The binder covers a largely helical, hydrophobic surface, edged with charged side chains, on an ArsR family transcriptional regulator from Actinomycetota. It is a 74-residue minibinder that approaches this surface with its first and third helices. All structures and binding effects here are computed predictions, with no experimental measurement behind them.

Target sequence: MTVLETPTAADAATCCGLATTPVTEDDATRLAGMFKALGDPVRLRMASMIASAPEVCVCEITPAFDLSSGTISHHLKTLREAGLVDCERRGTFVYYRIQPEALRALSALLSACAAGVGFLGSDPNPRPGRWPA

Starting binder: SSKALIEEVRKTAINLAKNVKDLLSKSKNAKSPKVKRAISMIDSLEKEVRKSKDLAKLLRAQAQIVIPFFAANQ

In silico complex, binder last:
Amino acid sequence: MTVLETPTAADAATCCGLATTPVTEDDATRLAGMFKALGDPVRLRMASMIASAPEVCVCEITPAFDLSSGTISHHLKTLREAGLVDCERRGTFVYYRIQPEALRALSALLSACAAGVGFLGSDPNPRPGRWPA
Amino acid sequence: SSKALIEEVRKTAINLAKNVKDLLSKSKNAKSPKVKRAISMIDSLEKEVRKSKDLAKLLRAQAQIVIPFFAANQ
């Protein structure tokens, strides 16, 4: 889990209480969309592969799946539009990584159980470890 | 409509739990203690997902289910 500092509230609550830290409608919709995109076995494998390193070149992704390049592009697009992955072009190569905002959202959900102190990370103590972009 | 969203999120959570367990059990690391603990945790979460009426709890369960993929090498 990445961050322990995310939300603005000083103390988001005691652990295990998903009901003790309400999720906004916008956040719930965004999170549900992310999880729905992972509900496809191919996309789940792709996301798992992308998460296994700081970044993964499309040239490494393509041969790992016995699928057409168009199908692979569609799956990657679905993951990117759901907010799960980012891509960056470096010359003729395209690199993918897990999107830092997705990691932050997941961490915020779990940190509500860890006494809430991590919710304060958007406070004055920034934390490195995210992709520069 | 919020009741409908809760049911859609529950269905997604159950589907995600099954798919994640399937991938973990087919991985080369399936025998590792980390993977075995992850599968056991997902089994427990799935039971809670089937009972819960709380949208935030369902979303948190899904986050816990996918964590092995996102934290493994980060």
């Amino acid at each position: 889990m990445t961050v322990l500092e995310t939300p603005t509230a000083a103390d988001a609550a005691t652990c295990c209480g998903l009901a003790t830290t309400p999720v906004t409608e916008d956040d719930a919709t965004r999170l549900a969309g992310m999880f729905k995109a992972l509900g496809d076995p191919v996309r789940l494998r792709m996301a798992s592969m992308i998460a296994s390193a700081p970044e993964v070149c499309v040239c490494e992704i393509t041969p790992a799946f016995d699928l057409s390049s168009g199908t692979i592009s569609h799956h990657l697009k679905t993951l990117r539009e759901a907010g799960l992955v980012d891509c960056e072009r470096r010359g003729t190569f395209v690199y993918y990584r897990i999107q830092p905002e997705a990691l932050r959202a997941l961490s915020a959900l779990l940190s509500a159980c860890a006494a809430g102190v991590g919710f304060l990370g958007s406070d004055p103590n920034p934390r490195p470890g995210r992709w520069p972009a | 409509s919020s009741k409908a969203l809760i049911e859609e999120v529950r269905k997604t959570a159950i589907n995600l739990a099954k798919n994640v367990k399937d991938l973990l059990s087919k991985s080369k690391n399936a025998k590792s203690p980390k993977v075995k603990r992850a599968i056991s945790m997902i089994d427990s979460l799935e039971k809670e997902v089937r009972k819960s009426k709380d949208l935030a709890k369902l979303l948190r369960a899904q986050a816990q289910i996918v964590i092995p993929f996102f934290a493994a090498n980060q």

Each round mutates the binder and compares it with the reference, the best design so far.

Round 1. Leu59, in binder helix 3, rests against the target's Ala28, Leu31, Ala32 and Phe35. What does Leu59→Glu do?

Result: It is predicted to impair binding severely, and no reliable pose emerges. Burying a carboxylate among these nonpolar groups probably costs too much lost hydration.

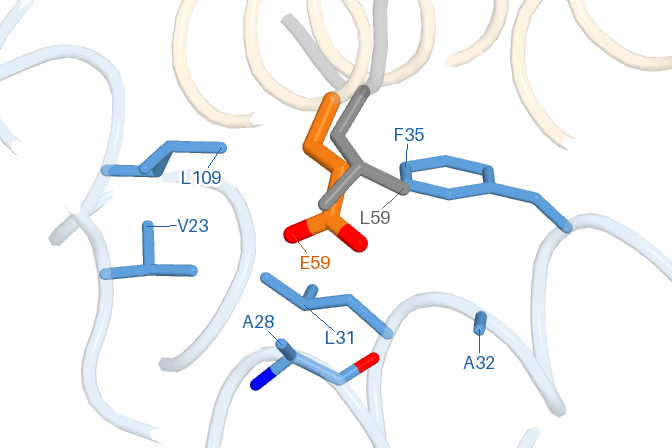
Leu59→Glu near target Ala28, Leu31, Ala32 and Phe35, with the old side chain gray, the new one orange and target residues blue. Throughout, dashed lines are the polar contacts of just the one model drawn; only those that persist from model to model count as bonds in the text.

Round 2. Arg60, next along the helix, touches the target's Leu18, Leu109 and Cys113. How does Arg60→Tyr fare?

Result: The modelled interface deteriorates. Tyrosine keeps target Leu109 and Cys113 and trades Leu18 for Ala19, so the loss may concern charge or flexibility more than contact.

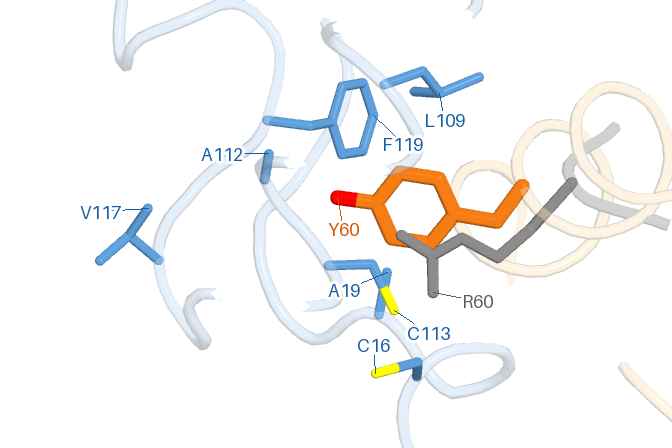
Arg60→Tyr beside target Ala19, Leu109 and Cys113.

Round 3. Asp54, in the loop before helix 3, only grazes target Ala19. What follows from Asp54→Ala?

Result: The mutation is predicted to be strongly deleterious, leaving no dependable pose. Target contacts do not explain this. Aspartate may cap the start of helix 3 with a hydrogen bond, which alanine's side chain cannot supply.

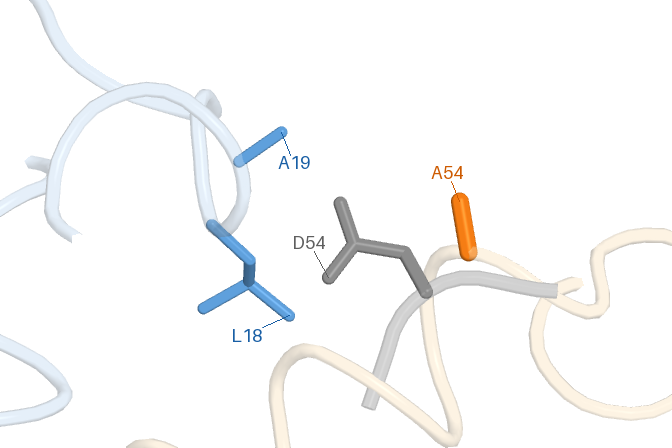
Asp54→Ala, overlaid on the earlier pose, near target Leu18 and Ala19.

Round 4. Asn19, in helix 1, hydrogen-bonds to the backbone of target Gly39. What happens with Asn19→Thr?

Result: The modelled interface improves greatly, and this becomes the reference. Threonine gives up the hydrogen bond and packs against target Asp40 and Pro41. The binder shifts, bringing its Leu23 to Pro41, Leu59 to Leu109 and Phe69 to Arg45. A compact, branched side chain seems to let both helices settle better.

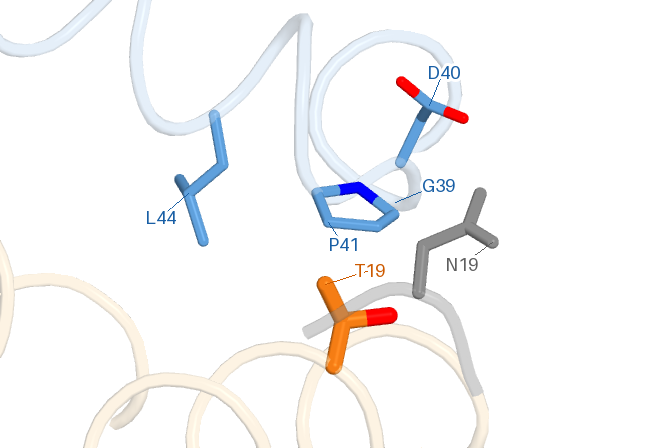
Asn19→Thr beside target Gly39, Asp40 and Pro41.

Round 5. Lys57, in helix 3, has no lasting contact with the target. Does Lys57→Phe matter?

Result: It is predicted to be neutral and is not kept. The ring reaches target Cys16, but this peripheral contact apparently adds little.

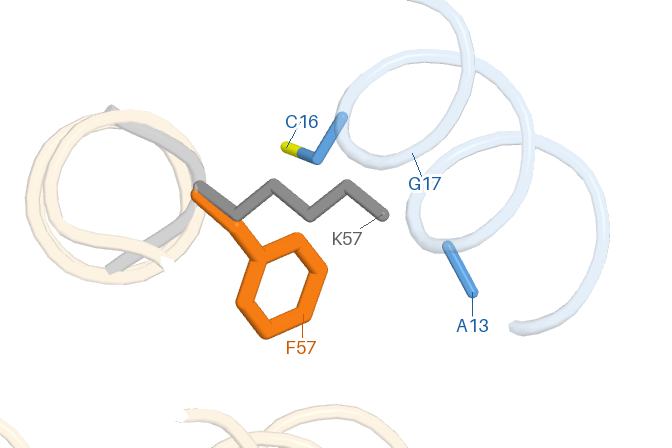
Lys57→Phe near target Cys16, with the old binder overlaid on the new pose.

Round 6. Val20, in helix 1, lies against target Leu44. What about Val20→Ser?

Result: Predicted binding is essentially unchanged, so valine stays. Serine merely brushes Leu44, the pose shifts and some helix 3 contacts lapse, suggesting that this site has some slack.

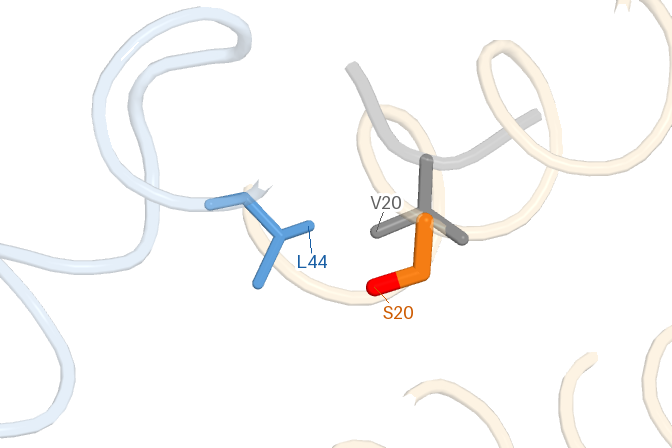
Val20→Ser opposite target Leu44.

Round 7. Binder Leu58 makes no steady target contact, while Leu59 now reaches target Leu109 as well as its original patch. What do Leu58→Tyr and Leu59→Lys do together?

Result: The pair is expected to reduce affinity sharply, and the pose becomes uncertain. Tyrosine may contribute, but the result echoes round 1 and suggests that the patch resists either charge.

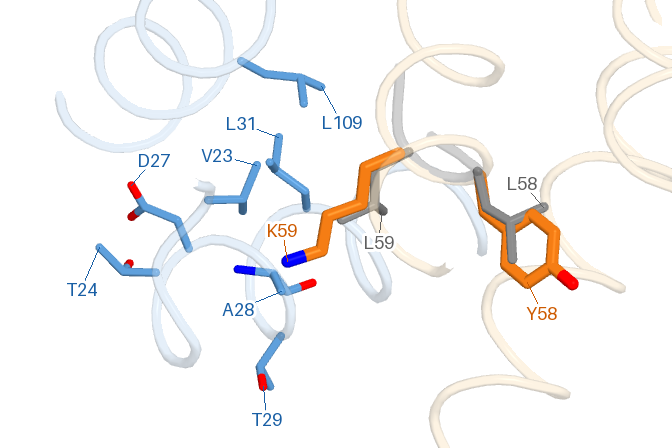
Leu58→Tyr and Leu59→Lys, overlaid on the earlier pose, near target Ala28, Leu31 and Leu109.

Round 8. Glu48, in helix 2, has no steady target partner; Arg60 packs against target Leu109 and hydrogen-bonds to its backbone. How do Glu48→Ile and Arg60→Lys compare?

Result: The pair is predicted to be neutral, and the reference stands. Isoleucine finds no partner, while lysine retains the packing without the hydrogen bond. A long, positive side chain may be enough at position 60.

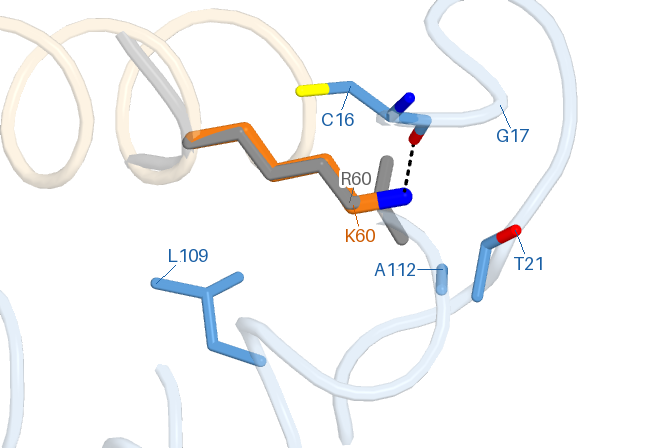
Arg60→Lys near target Leu109 and Ala112, with the old binder overlaid on the new pose.

Round 9. Leu45, in helix 2, makes no regular target contact, and Gln62, in helix 3, leans on target Phe35. What comes of Leu45→Gly with Gln62→Leu?

Result: Binding is predicted to suffer badly, with no trustworthy pose. Glycine could destabilize the binder's middle helix, though the two effects cannot be separated.

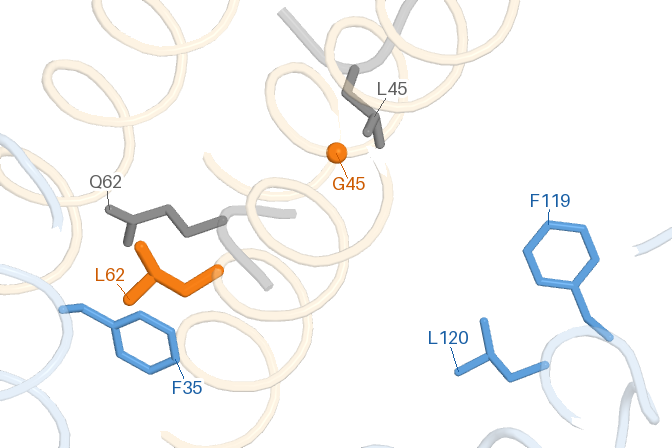
Leu45→Gly and Gln62→Leu, with target Phe35, Phe119 and Leu120.

Round 10. In helix 3, Ala63 sits against target Phe35 and Leu110, and Asn73 hydrogen-bonds to target Ser48. What is the effect of Ala63→Ser and Asn73→Val?

Result: Together they are expected to reduce affinity. Serine adds target Leu109 to its contacts, valine hardly reaches Ser48, and the shifted binder's Phe69 leaves Arg45 and Ser48. Either a hydroxyl in nonpolar surroundings or the missing hydrogen bond could be responsible.

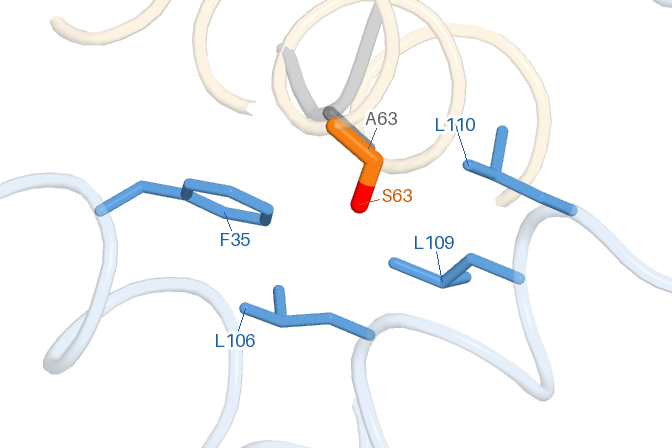
Ala63→Ser among target Phe35, Leu109 and Leu110, with the old binder overlaid on the new pose.

Round 11. Arg60 holds target Leu109, and binder Gln64 touches target Ser122. Where do Arg60→Met and Gln64→Thr lead?

Result: The modelled interface deteriorates markedly. Methionine touches target Cys16, Leu109 and Cys113 without the hydrogen bond, threonine has no steady partner, and binder Ala63 and Phe69 lose contacts. This fits a preference for positive charge at 60, although branched threonine might also disturb the helix.

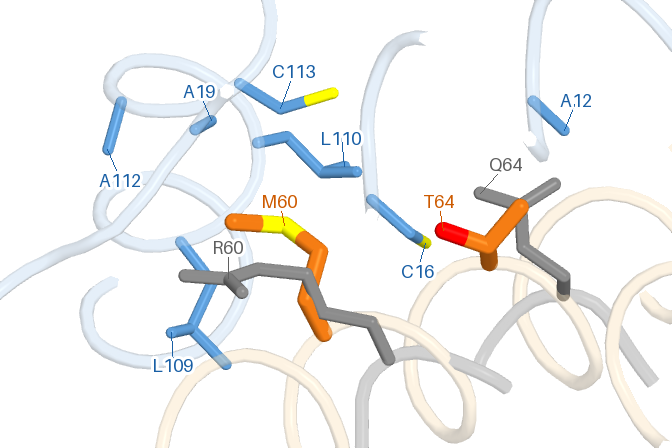
Arg60→Met and Gln64→Thr near target Cys16, Leu109, Leu110 and Cys113.

Round 12. Phe69, late in helix 3, spans target Leu44, Arg45 and Ser48. What does Phe69→Lys bring?

Result: A large drop in affinity is expected. Lysine only skims Ser48, and the binder shifts, loosening contacts as far away as its Leu59. The ring probably anchors this end, whereas lysine covers Leu44 poorly and may be repelled by Arg45.

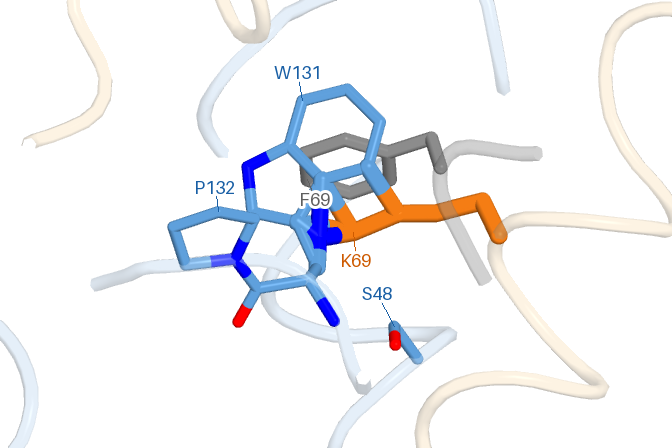
Phe69→Lys near target Ser48, with the old binder overlaid on the new pose.

Round 13. Thr19 packs against target Asp40 and Pro41, while Lys57 has no steady partner. What if Thr19→Asn is combined with Lys57→Phe?

Result: The combination is predicted to impair binding. Asparagine regains the bond to target Gly39, but the pose shifts and the contacts that binder Leu23, Leu59 and Phe69 gained in round 4 vanish. Phe57, here without a partner, was neutral alone, so position 19 is the likely cause.

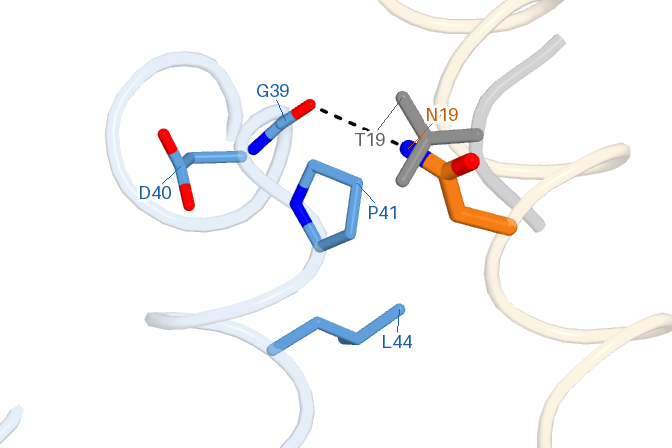
Thr19→Asn beside target Gly39, Asp40 and Pro41.

Round 14. Loop residue Asp54 now has no steady target contact, and Gln62 lies on target Phe35. How do Asp54→Ser and Gln62→Asn perform?

Result: They are expected to enhance affinity, and both enter the reference. Asparagine still meets Phe35 and serine finds no partner, so contacts do not explain the gain. Serine can cap a helix as aspartate does, which could be why it is tolerated where alanine was not.

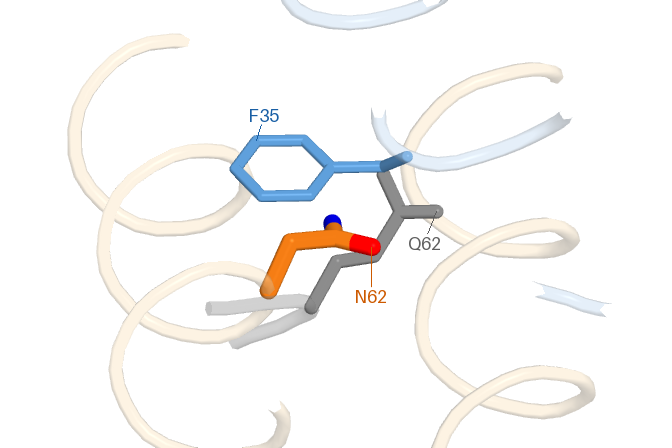
Gln62→Asn against target Phe35.

Round 15. Leu5, early in helix 1, touches target Ala28; Pro68, in helix 3, has no regular target contact. What do Leu5→Phe and Pro68→Leu produce?

Result: This pair is predicted to be beneficial and is carried forward. Phenylalanine covers target Ala28 and Ala32, whose small side chains leave room for a ring. Leu68 makes no steady contact, but replacing proline may regularize the helix. Either could account for the gain.

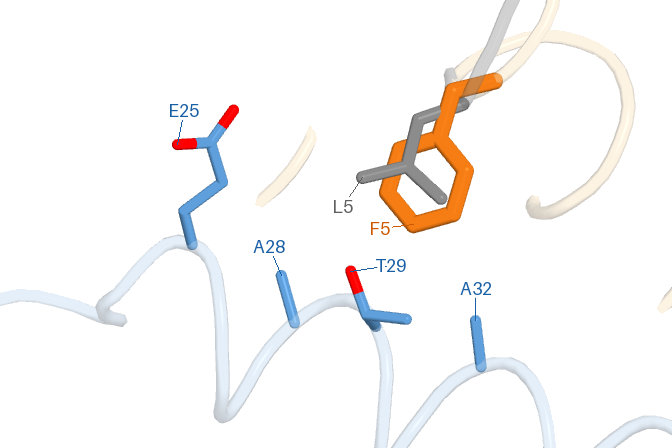
Leu5→Phe near target Ala28 and Ala32.

Round 16. Leu55, at the start of helix 3, now just brushes target Ala28, and Asn62 meets target Phe35. What happens with Leu55→Tyr and Asn62→Met?

Result: The modelled interface deteriorates. Tyrosine packs against Ala28 and methionine against Phe35, but binder Phe69 loses target Arg45. Added bulk may seat the helix less well, though neither mutation is tested alone.

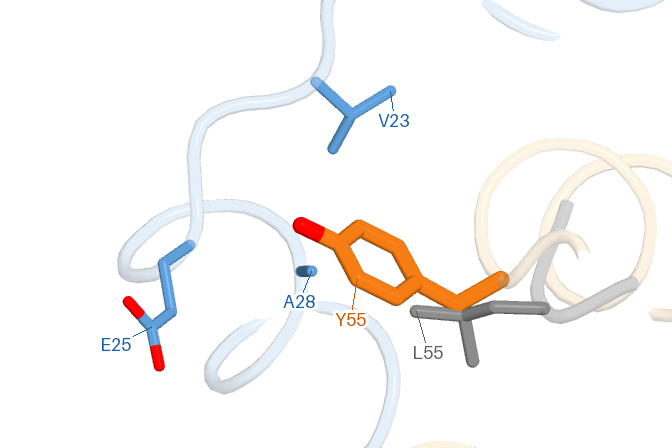
Leu55→Tyr near target Val23, Glu25 and Ala28.

Round 17. Ile67, in helix 3, is in marginal contact with target Leu110. What does Ile67→Val change?

Result: Little changes in predicted binding, and isoleucine is retained. Valine packs against Leu110, so either branched hydrophobic residue seems adequate.

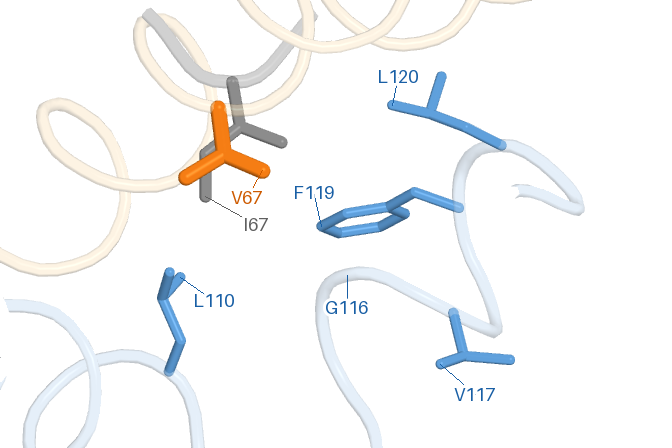
Ile67→Val beside target Leu110.

Round 18. Phe69 covers target Leu44, Arg45 and Ser48, and Phe70 covers target Ala47, Ser48 and Ala51. How do Phe69→Glu and Phe70→Met fare?

Result: They are predicted to be deleterious. Glutamate touches only Leu44, forming no salt bridge with Arg45, and methionine only Ser48. Losing the broad coverage of the rings is the likely cost.

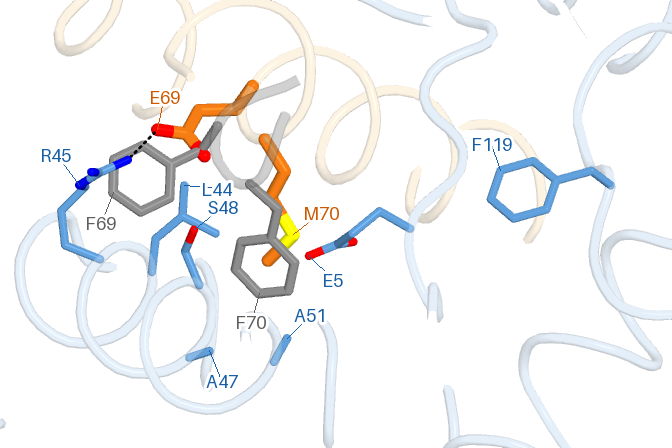
Phe69→Glu and Phe70→Met near target Leu44, Arg45, Ala47, Ser48 and Ala51.

Round 19. Leu23, in helix 1, nestles among target Pro41, Leu44 and Arg45. What follows from Leu23→Trp?

Result: Affinity is expected to fall. Tryptophan keeps only Leu44, the pose shifts, and binder Phe69 loses Arg45. The indole is probably too large for this niche.

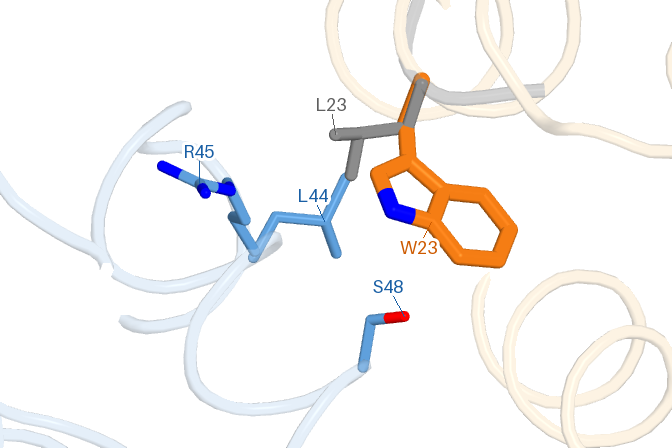
Leu23→Trp near target Leu44, Arg45 and Ser48, with the old binder overlaid on the new pose.

The best design is therefore that of round 15, carrying Leu5→Phe, Asn19→Thr, Asp54→Ser, Gln62→Asn and Pro68→Leu. Its interface is confidently modelled, and it is predicted to bind far better than the starting design.

Final binder: SSKAFIEEVRKTAINLAKTVKDLLSKSKNAKSPKVKRAISMIDSLEKEVRKSKSLAKLLRANAQIVILFFAANQ

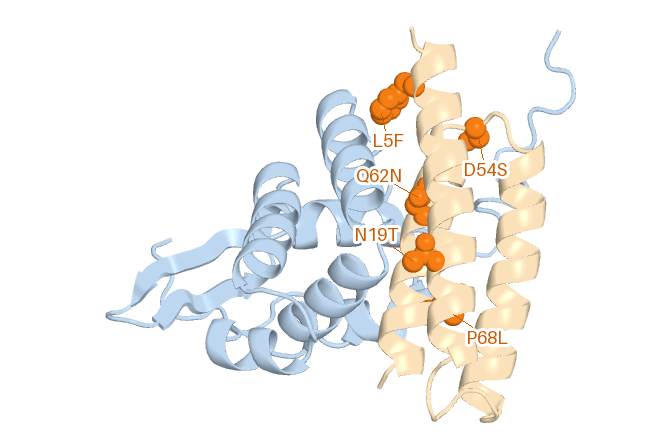
The final complex, with the target pale blue, the binder pale orange and side chains that differ from the start as orange spheres.

What does this target want? The predictions favor two hydrophobic anchors on binder helix 3: leucine at 59, against target Ala28, Ala32, Phe35 and Leu109, and phenylalanine at 69, over target Leu44, Arg45 and Ser48, with Phe70 alongside. On helix 1 they favor compact threonine at 19 and medium-sized leucine at 23, both against target Pro41. In the final model, binder Thr12, Leu16, Asn62, Ala63 and Val66 surround target Phe35, while binder Glu8 forms a salt bridge with Lys36 and Asn15 hydrogen-bonds to the backbone of Gly39.

Position 60 appears to suit arginine or lysine, and 54 a residue able to cap a helix. Phe5, Asn62 and Leu68 are favored only as members of pairs, while 20, 57 and 67 show some latitude. The predictions argue against charge at 59 or 69, tryptophan at 23, alanine at 54, and keeping a hydrogen bond at 19 at the expense of packing across both helices.